# Mutating a nanobody against a Sulfuracidifex SWIM-type domain protein

The starting design was a 123-residue nanobody (VHH) set against a helical face and neighbouring strand of a SWIM-type domain-containing protein from Sulfuracidifex. All structures and binding effects here are model predictions, not experimental findings.

Target sequence: MSVRILKLDKQEVEGEVASKCAMGYYRVKIKIDNGKIVQSECECGEKMCKHAVKLYLRFMRLKGEGVLKS

Starting nanobody: QVQLVESGGGLVQAGGSLRLSCAASGRTDNIQFMGWFRQAPGKERESVAAIFIDGDFEHYADSVKGRFTISRDNSKNTVYLQMNSLKPEDTAVYYCAAFSLSSKDPDEDDFYWGQGTQVTVSS

Predicted complex (target, then binder):
């Protein structure tokens, strides 16, 4: 369970991505416009970090498979 | 299950250019992202440029926009980073990264990293 989607709001996705260095998760928020990631915020402090990429790709995969209903 | 091999790093004077390559091998059919990260001494690793394959779009860090270009070959297993107008601040170890999604098993999602290639820009 490396990525957990917590909230979907218009074109924002908020989730938790497993921390590689600690027992826990980073809280990550991304904004998607026309299918493209245009903003990211992550507790790790890095822009467009691996956590934001994982969240984006997981969200886009799940959306494409029809498992997300928002 | 994915191996990444970088090449093309080296020493170059400020204002010069370098072209980095990253070849992916192994289970490459589900790669959704390939990109470049860098880490300078005493600093945290940062994203540089990326290609999101299914979305067919590119992302660049603000610090490299207009100077660096990411591209890939026709096989989609090799990505390149063309670095122009290099500055001493671009000095770092550059790492290729890829992200592979499994179909419906999120525990198999993983980031894969190359060994890194040193880029040194002298003033």
């Amino acid at each position: 369970m490396s990525v957990r989607i917590l909230k979907l709001d218009k074109q924002e996705v908020e989730g938790e991505v497993a921390s590689k260095c600690a027992m826990g998760y980073y809280r990550v928020k991304i904004k998607i416009d026309n299918g493209k990631i245009v903003q990211s915020e992550c507790e790790c402090g890095e822009k467009m970090c691996k956590h934001a990429v994982k969240l984006y790709l997981r969200f886009m995969r799940l959306k494409g498979e029809g498992v997300l209903k928002s | 299950q994915v191996q990444l091999v970088e090449s093309g790093g080296g020493l170059v004077q400020a204002g010069g250019s370098l072209r980095l390559s990253c070849a992916a091998s192994g289970r490459t059919d589900n790669i959704q992202f390939m990109g470049w990260f860098r880490q300078a001494p005493g600093k945290e690793r940062e994203s540089v440029a990326a290609i999101f394959i299914d979305g067919d779009f590119e992302h660049y860090a603000d610090s490299v926009k207009g100077r660096f270009t990411i591209s890939r070959d026709n096989s989609k297993n090799t990505v390149y980073l063309q670095m122009n107008s290099l500055k001493p601040e671009d000095t770092a170890v550059y790492y290729c990264a890829a992200f592979s999604l499994s179909s419906k098993d999120p525990d198999e999602d993983d980031f894969y990293w190359g060994q890194g290639t040193q880029v040194t820009v002298s003033s």

Numbering is sequential along each chain, with no antibody scheme applied.

In CDR1, Q32 rested on target L57 and F33 on target V53. In CDR2, F52 covered target I37, V53 and Y56, F57 lay against target K36, I37 and Y56, and H59 met target M48. In CDR3, F99 contacted target K54 and L57, while F111 lay across target K50, V53 and K54. Each design was compared with the incumbent, the best design up to that point.

## Q32D, F57Y and F99D

This design was predicted to bind far worse, and no reliable pose emerged. Binder Q32 and F99 had both leaned on target L57, where carboxylates would probably be costly to bury. The added hydroxyl at binder 57 could not be judged separately.

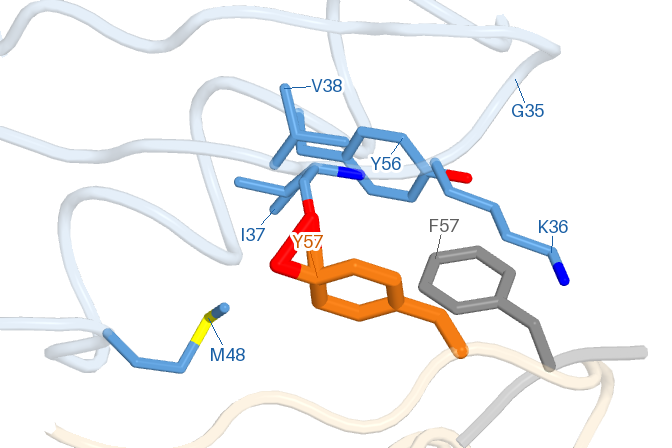
F57Y near target K36, I37 and Y56, with the old side chain gray, the new one orange and target residues blue. Throughout, dashed lines are the polar contacts of just the one model drawn; the text follows the consensus of the predictions, so the two can differ.

## F57Q, S103D and F111Y

The variant was expected to be a weaker binder, and its placement was uncertain. Glutamine offered less nonpolar surface to target I37 and Y56, although the new CDR3 charge or hydroxyl could also have contributed.

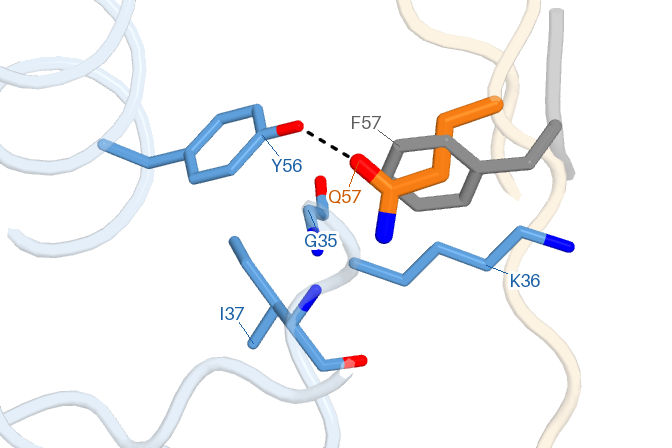
F57Q beside target K36, I37 and Y56.

## G55D, H59Y and S102D

These mutations were predicted to improve binding, and the design became the incumbent. In CDR2, G55 had made no stable contact, whereas D55 packed against target Y56 and hydrogen-bonded to it. Binder Y59 kept histidine's contact with target M48. In CDR3, D102 only grazed target R61, losing serine's backbone hydrogen bond, and binder F52 slipped off target I37. The new bond to Y56 was a plausible source of the gain, but was not isolated.

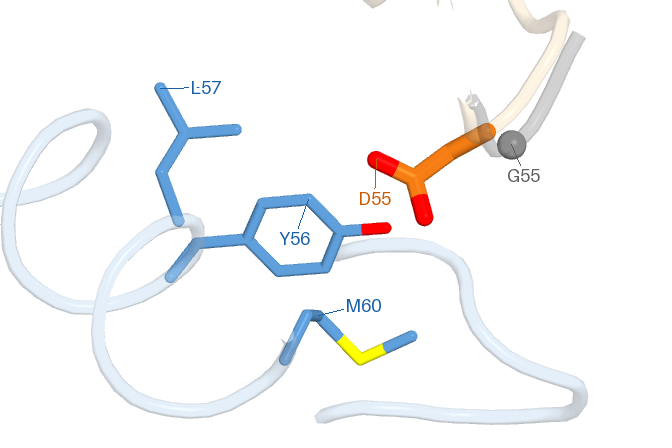
G55D with target Y56, L57 and M60.

## D102P, S103I and D110A

Predicted binding fell sharply, with no dependable pose. In the incumbent, CDR3 residue D110 formed salt bridges with target K20 and K54, which alanine could not make. Proline may also have distorted the loop.

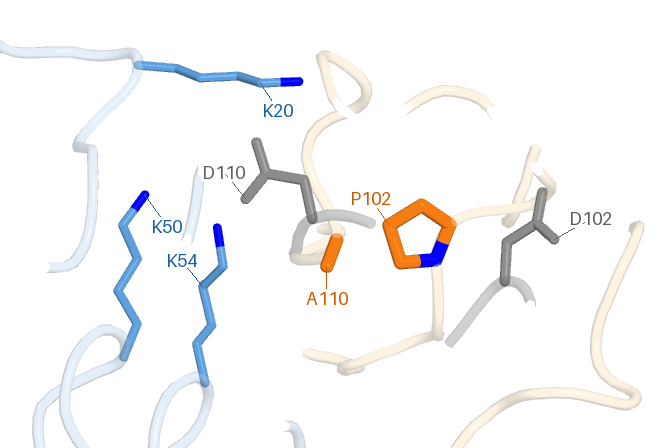
D110A and D102P overlaid on the incumbent's pose, with target K20, K50 and K54.

## Q32M, F57D and F111E

A much weaker binder was expected, and the complex could not be placed reliably. Both phenylalanines had sat near target lysines, yet acids did not substitute for them. The rings had probably been using the lysines' hydrocarbon stems, along with target Y56 and V53.

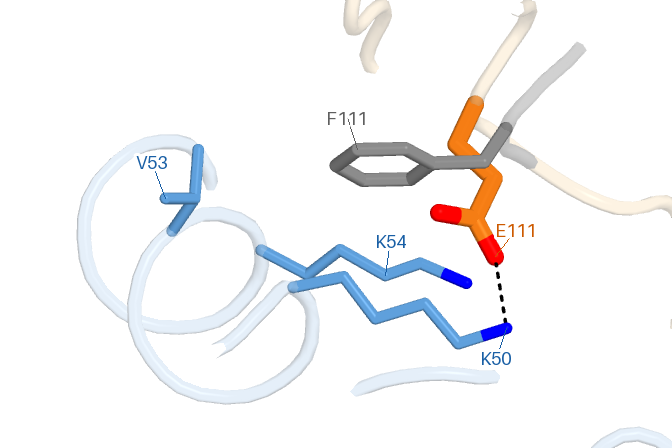
F111E near target K50, V53 and K54.

## Y59M, D110Q and F111I

This combination was predicted to bind far worse and gave no clear pose. It removed the binder's rings from target M48 and from target K50, V53 and K54, while neutralising D110. Hydrophobic replacements were not enough in this setting.

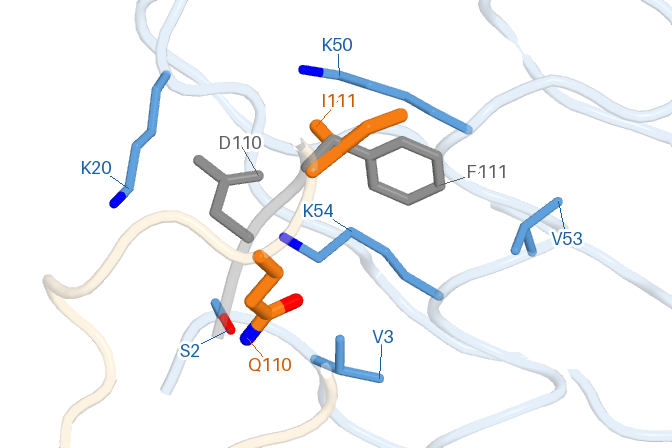
F111I and D110Q on the incumbent's pose, with target K20, K50, V53 and K54.

## F52I, F57H and D107G

The design was expected to bind much more weakly, and its orientation was unresolved. Binder D107 had only brushed the target's N-terminus, so the likelier cause lay in CDR2, where both phenylalanines contacting target Y56 gave way to smaller or more polar groups.

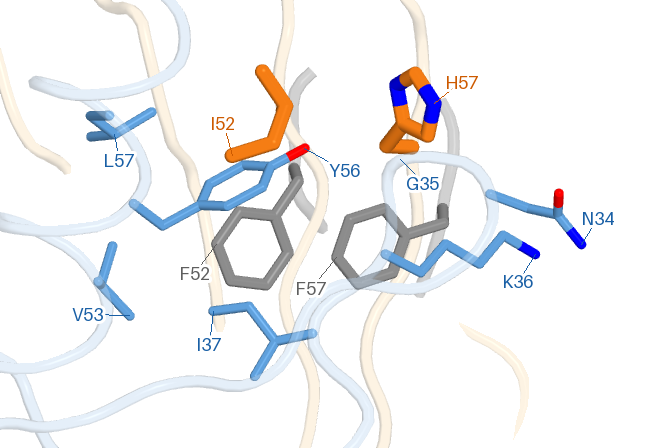
F57H and F52I near target K36, I37, V53 and Y56.

## L101N, S103N and F111M

Binding was predicted to be far worse, without a trustworthy pose. Binder L101 had lain along target R61. Asparagine there and flexible methionine in place of F111 may both have weakened CDR3 packing.

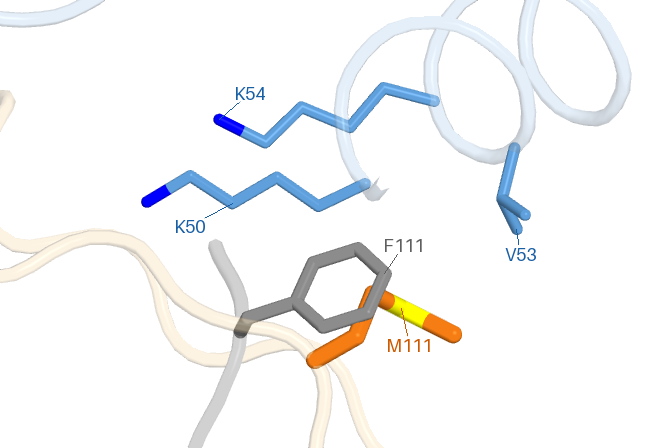
F111M beside target K50, V53 and K54.

## D55Y, Y59E and D110S

This design was predicted to bind about as well as the incumbent, which was kept. Binder Y55 gave up the hydrogen bond but spread across target Y56, L57 and M60. Binder E59 still touched target M48, and F52 regained target I37. Binder S110 lost the salt bridges and made no lasting contact. Extra packing may have offset the polar losses; either way, those bonds were not indispensable.

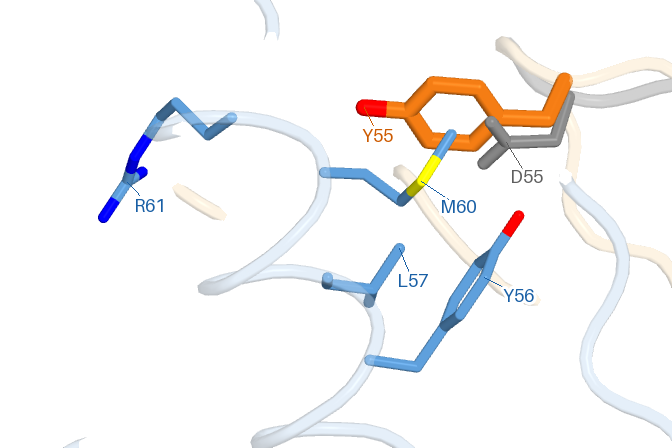
D55Y with target Y56, L57 and M60.

## F57R, D102S and S103W

A large loss of binding was predicted, and no pose was convincing. Arginine at binder 57 would have brought positive charge near target K36. The replaced CDR3 residues had barely reached target R61, so contacts said little about their role.

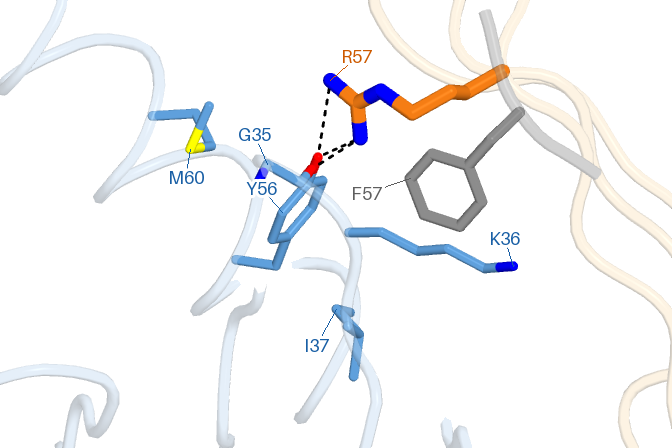
F57R near target K36, I37 and Y56.

## F57D, S103E and F111E

The variant was expected to be a far weaker binder, with no settled placement. The same pair of ring-to-acid mutations had fared similarly alongside Q32M, suggesting that charge complementarity could not replace packing at one or both sites.

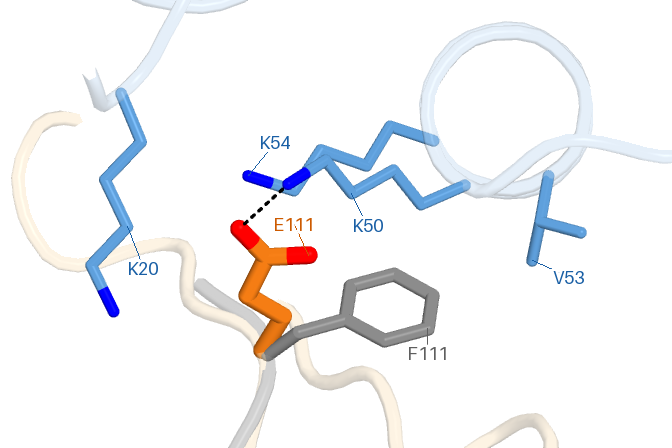
F111E with target K20, K50, V53 and K54.

## F52L, F99N and S103K

These mutations were predicted to make binding much worse, and left the pose undefined. They took the binder's rings off target V53, Y56, K54 and L57, probably uncovering the helix face. The new lysine may also have been repelled by target R61.

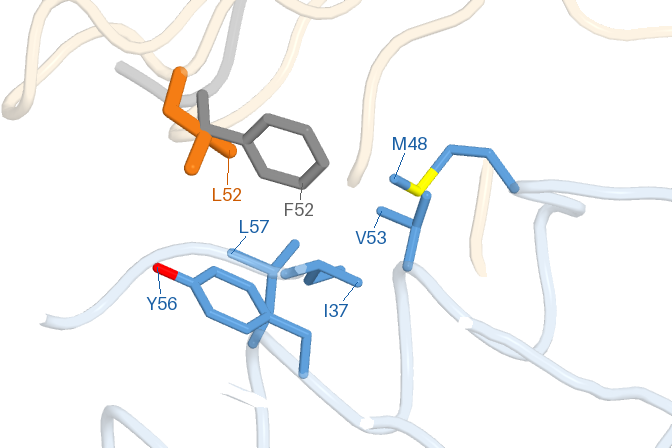
F52L overlaid on the incumbent's pose, with target I37, V53, Y56 and L57.

## S103G, D110N and F111L

Far weaker binding was expected, and no reliable complex emerged. Because the salt bridges of binder D110 had been expendable once, suspicion fell on the lost F111 ring or on added loop flexibility from glycine.

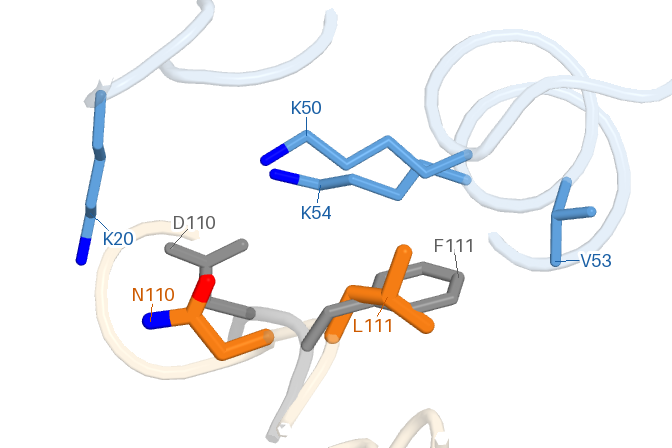
F111L and D110N on the incumbent's pose, with target K20, K50, V53 and K54.

## F33L, D102G and D110K

This design was predicted to bind much worse and could not be positioned with confidence. Lysine at binder 110 would have faced target K20 and K54, plausibly turning attraction into repulsion. F33L also shrank the side chain covering target V53.

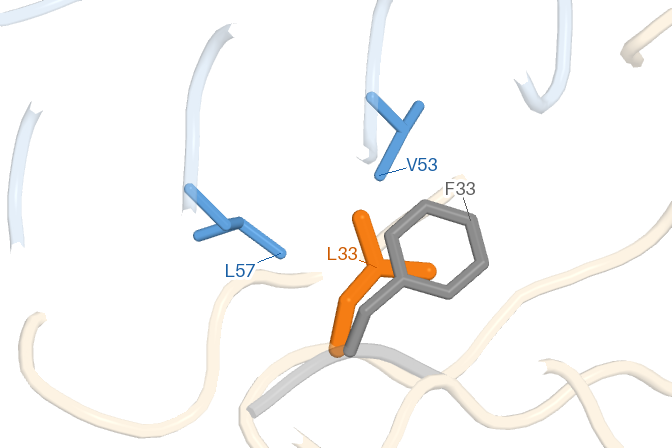
F33L beside target V53 and L57.

## F52V, F57E and P106R

Predicted binding dropped steeply, and the pose was indeterminate. Both CDR2 rings on target Y56 were removed, likely costing nonpolar contact. In CDR3, arginine replaced a proline that had skimmed target R58 and R61, inviting repulsion.

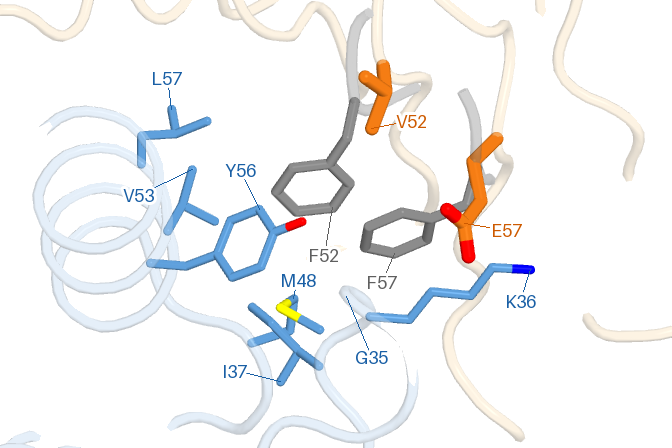
F57E and F52V on the incumbent's pose, with target K36, I37, V53 and Y56.

## F57P, F99H and D109N

A much weaker binder was expected, with no credible pose. Proline may have strained CDR2, and histidine was a more polar partner for target L57 than binder F99. Binder D109 had made only glancing contacts in the incumbent.

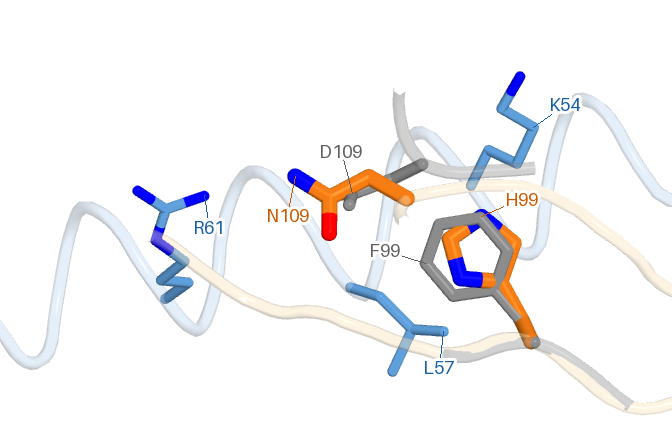
F99H and D109N overlaid on the incumbent's pose, with target K54, L57 and R61.

## F57V, P106D and F111W

The design was predicted to bind far better and became the incumbent. The pose shifted. Binder V57 kept target K36 and Y56 and added G35 and I37, while W111 kept target K50 and V53 and traded K54 for C49. Binder D106 only grazed target K54.

Framework F37 gained target M48, framework R45 formed a salt bridge with target E46, and binder F52 regained target I37. Lost contacts included binder S47 on target M48, L101 on target R61, and the D110 bridge to target K20. Compact valine may have let CDR2 approach the strand while tryptophan supplied a broader surface, but no mutation was tested alone.

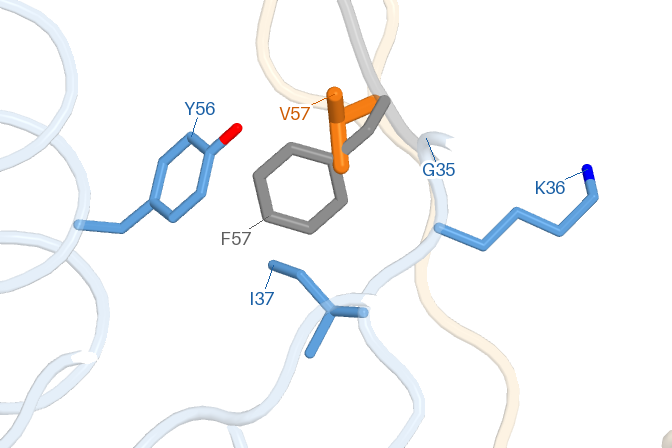
F57V with target G35, K36, I37 and Y56, the old binder overlaid on the new pose.

## F33K, V57S and W111F

This variant was expected to bind far worse and had no dependable pose. Lysine replaced a binder ring lying on target M48 and V53, serine made position 57 polar, and phenylalanine shrank position 111. Each could have eroded nonpolar packing.

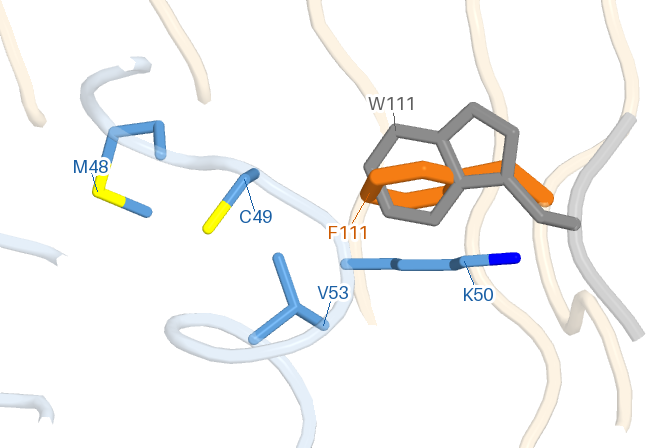
W111F on the incumbent's pose, with target M48, C49, K50 and V53.

## The final design

The best design carried G55D, F57V, H59Y, S102D, P106D and F111W. It was predicted to bind far better than the start, with moderate confidence in the interface.

Final nanobody: QVQLVESGGGLVQAGGSLRLSCAASGRTDNIQFMGWFRQAPGKERESVAAIFIDDDVEYYADSVKGRFTISRDNSKNTVYLQMNSLKPEDTAVYYCAAFSLDSKDDDEDDWYWGQGTQVTVSS

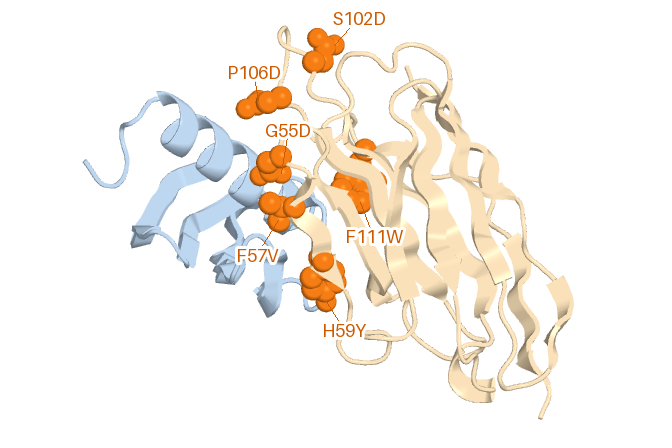
The final complex, with the target pale blue, the binder pale orange and the mutated side chains as orange spheres.

## What the target wanted

The predictions favored nonpolar coverage of target I37, M48, V53, Y56 and L57. Binder positions 33, 52 and 99 supplied it with phenylalanine, and every design replacing one fared far worse, though always alongside other mutations. The best combination had compact, hydrophobic valine at binder 57 and large, aromatic tryptophan at 111.

Binder 55 accommodated aspartate or tyrosine against target Y56, and 59 accommodated several side chains on target M48. Polar contacts completed the final interface: binder R45 with target E46, D107 with target K20, and E58 with target K36 and the I37 backbone.

The predictions disfavored designs with polar or charged residues at binder 57, acids or aliphatic side chains at 111, and positive charge facing the target's lysines and arginines. Acids near those basic residues were best treated as additions to the packing, not replacements for it.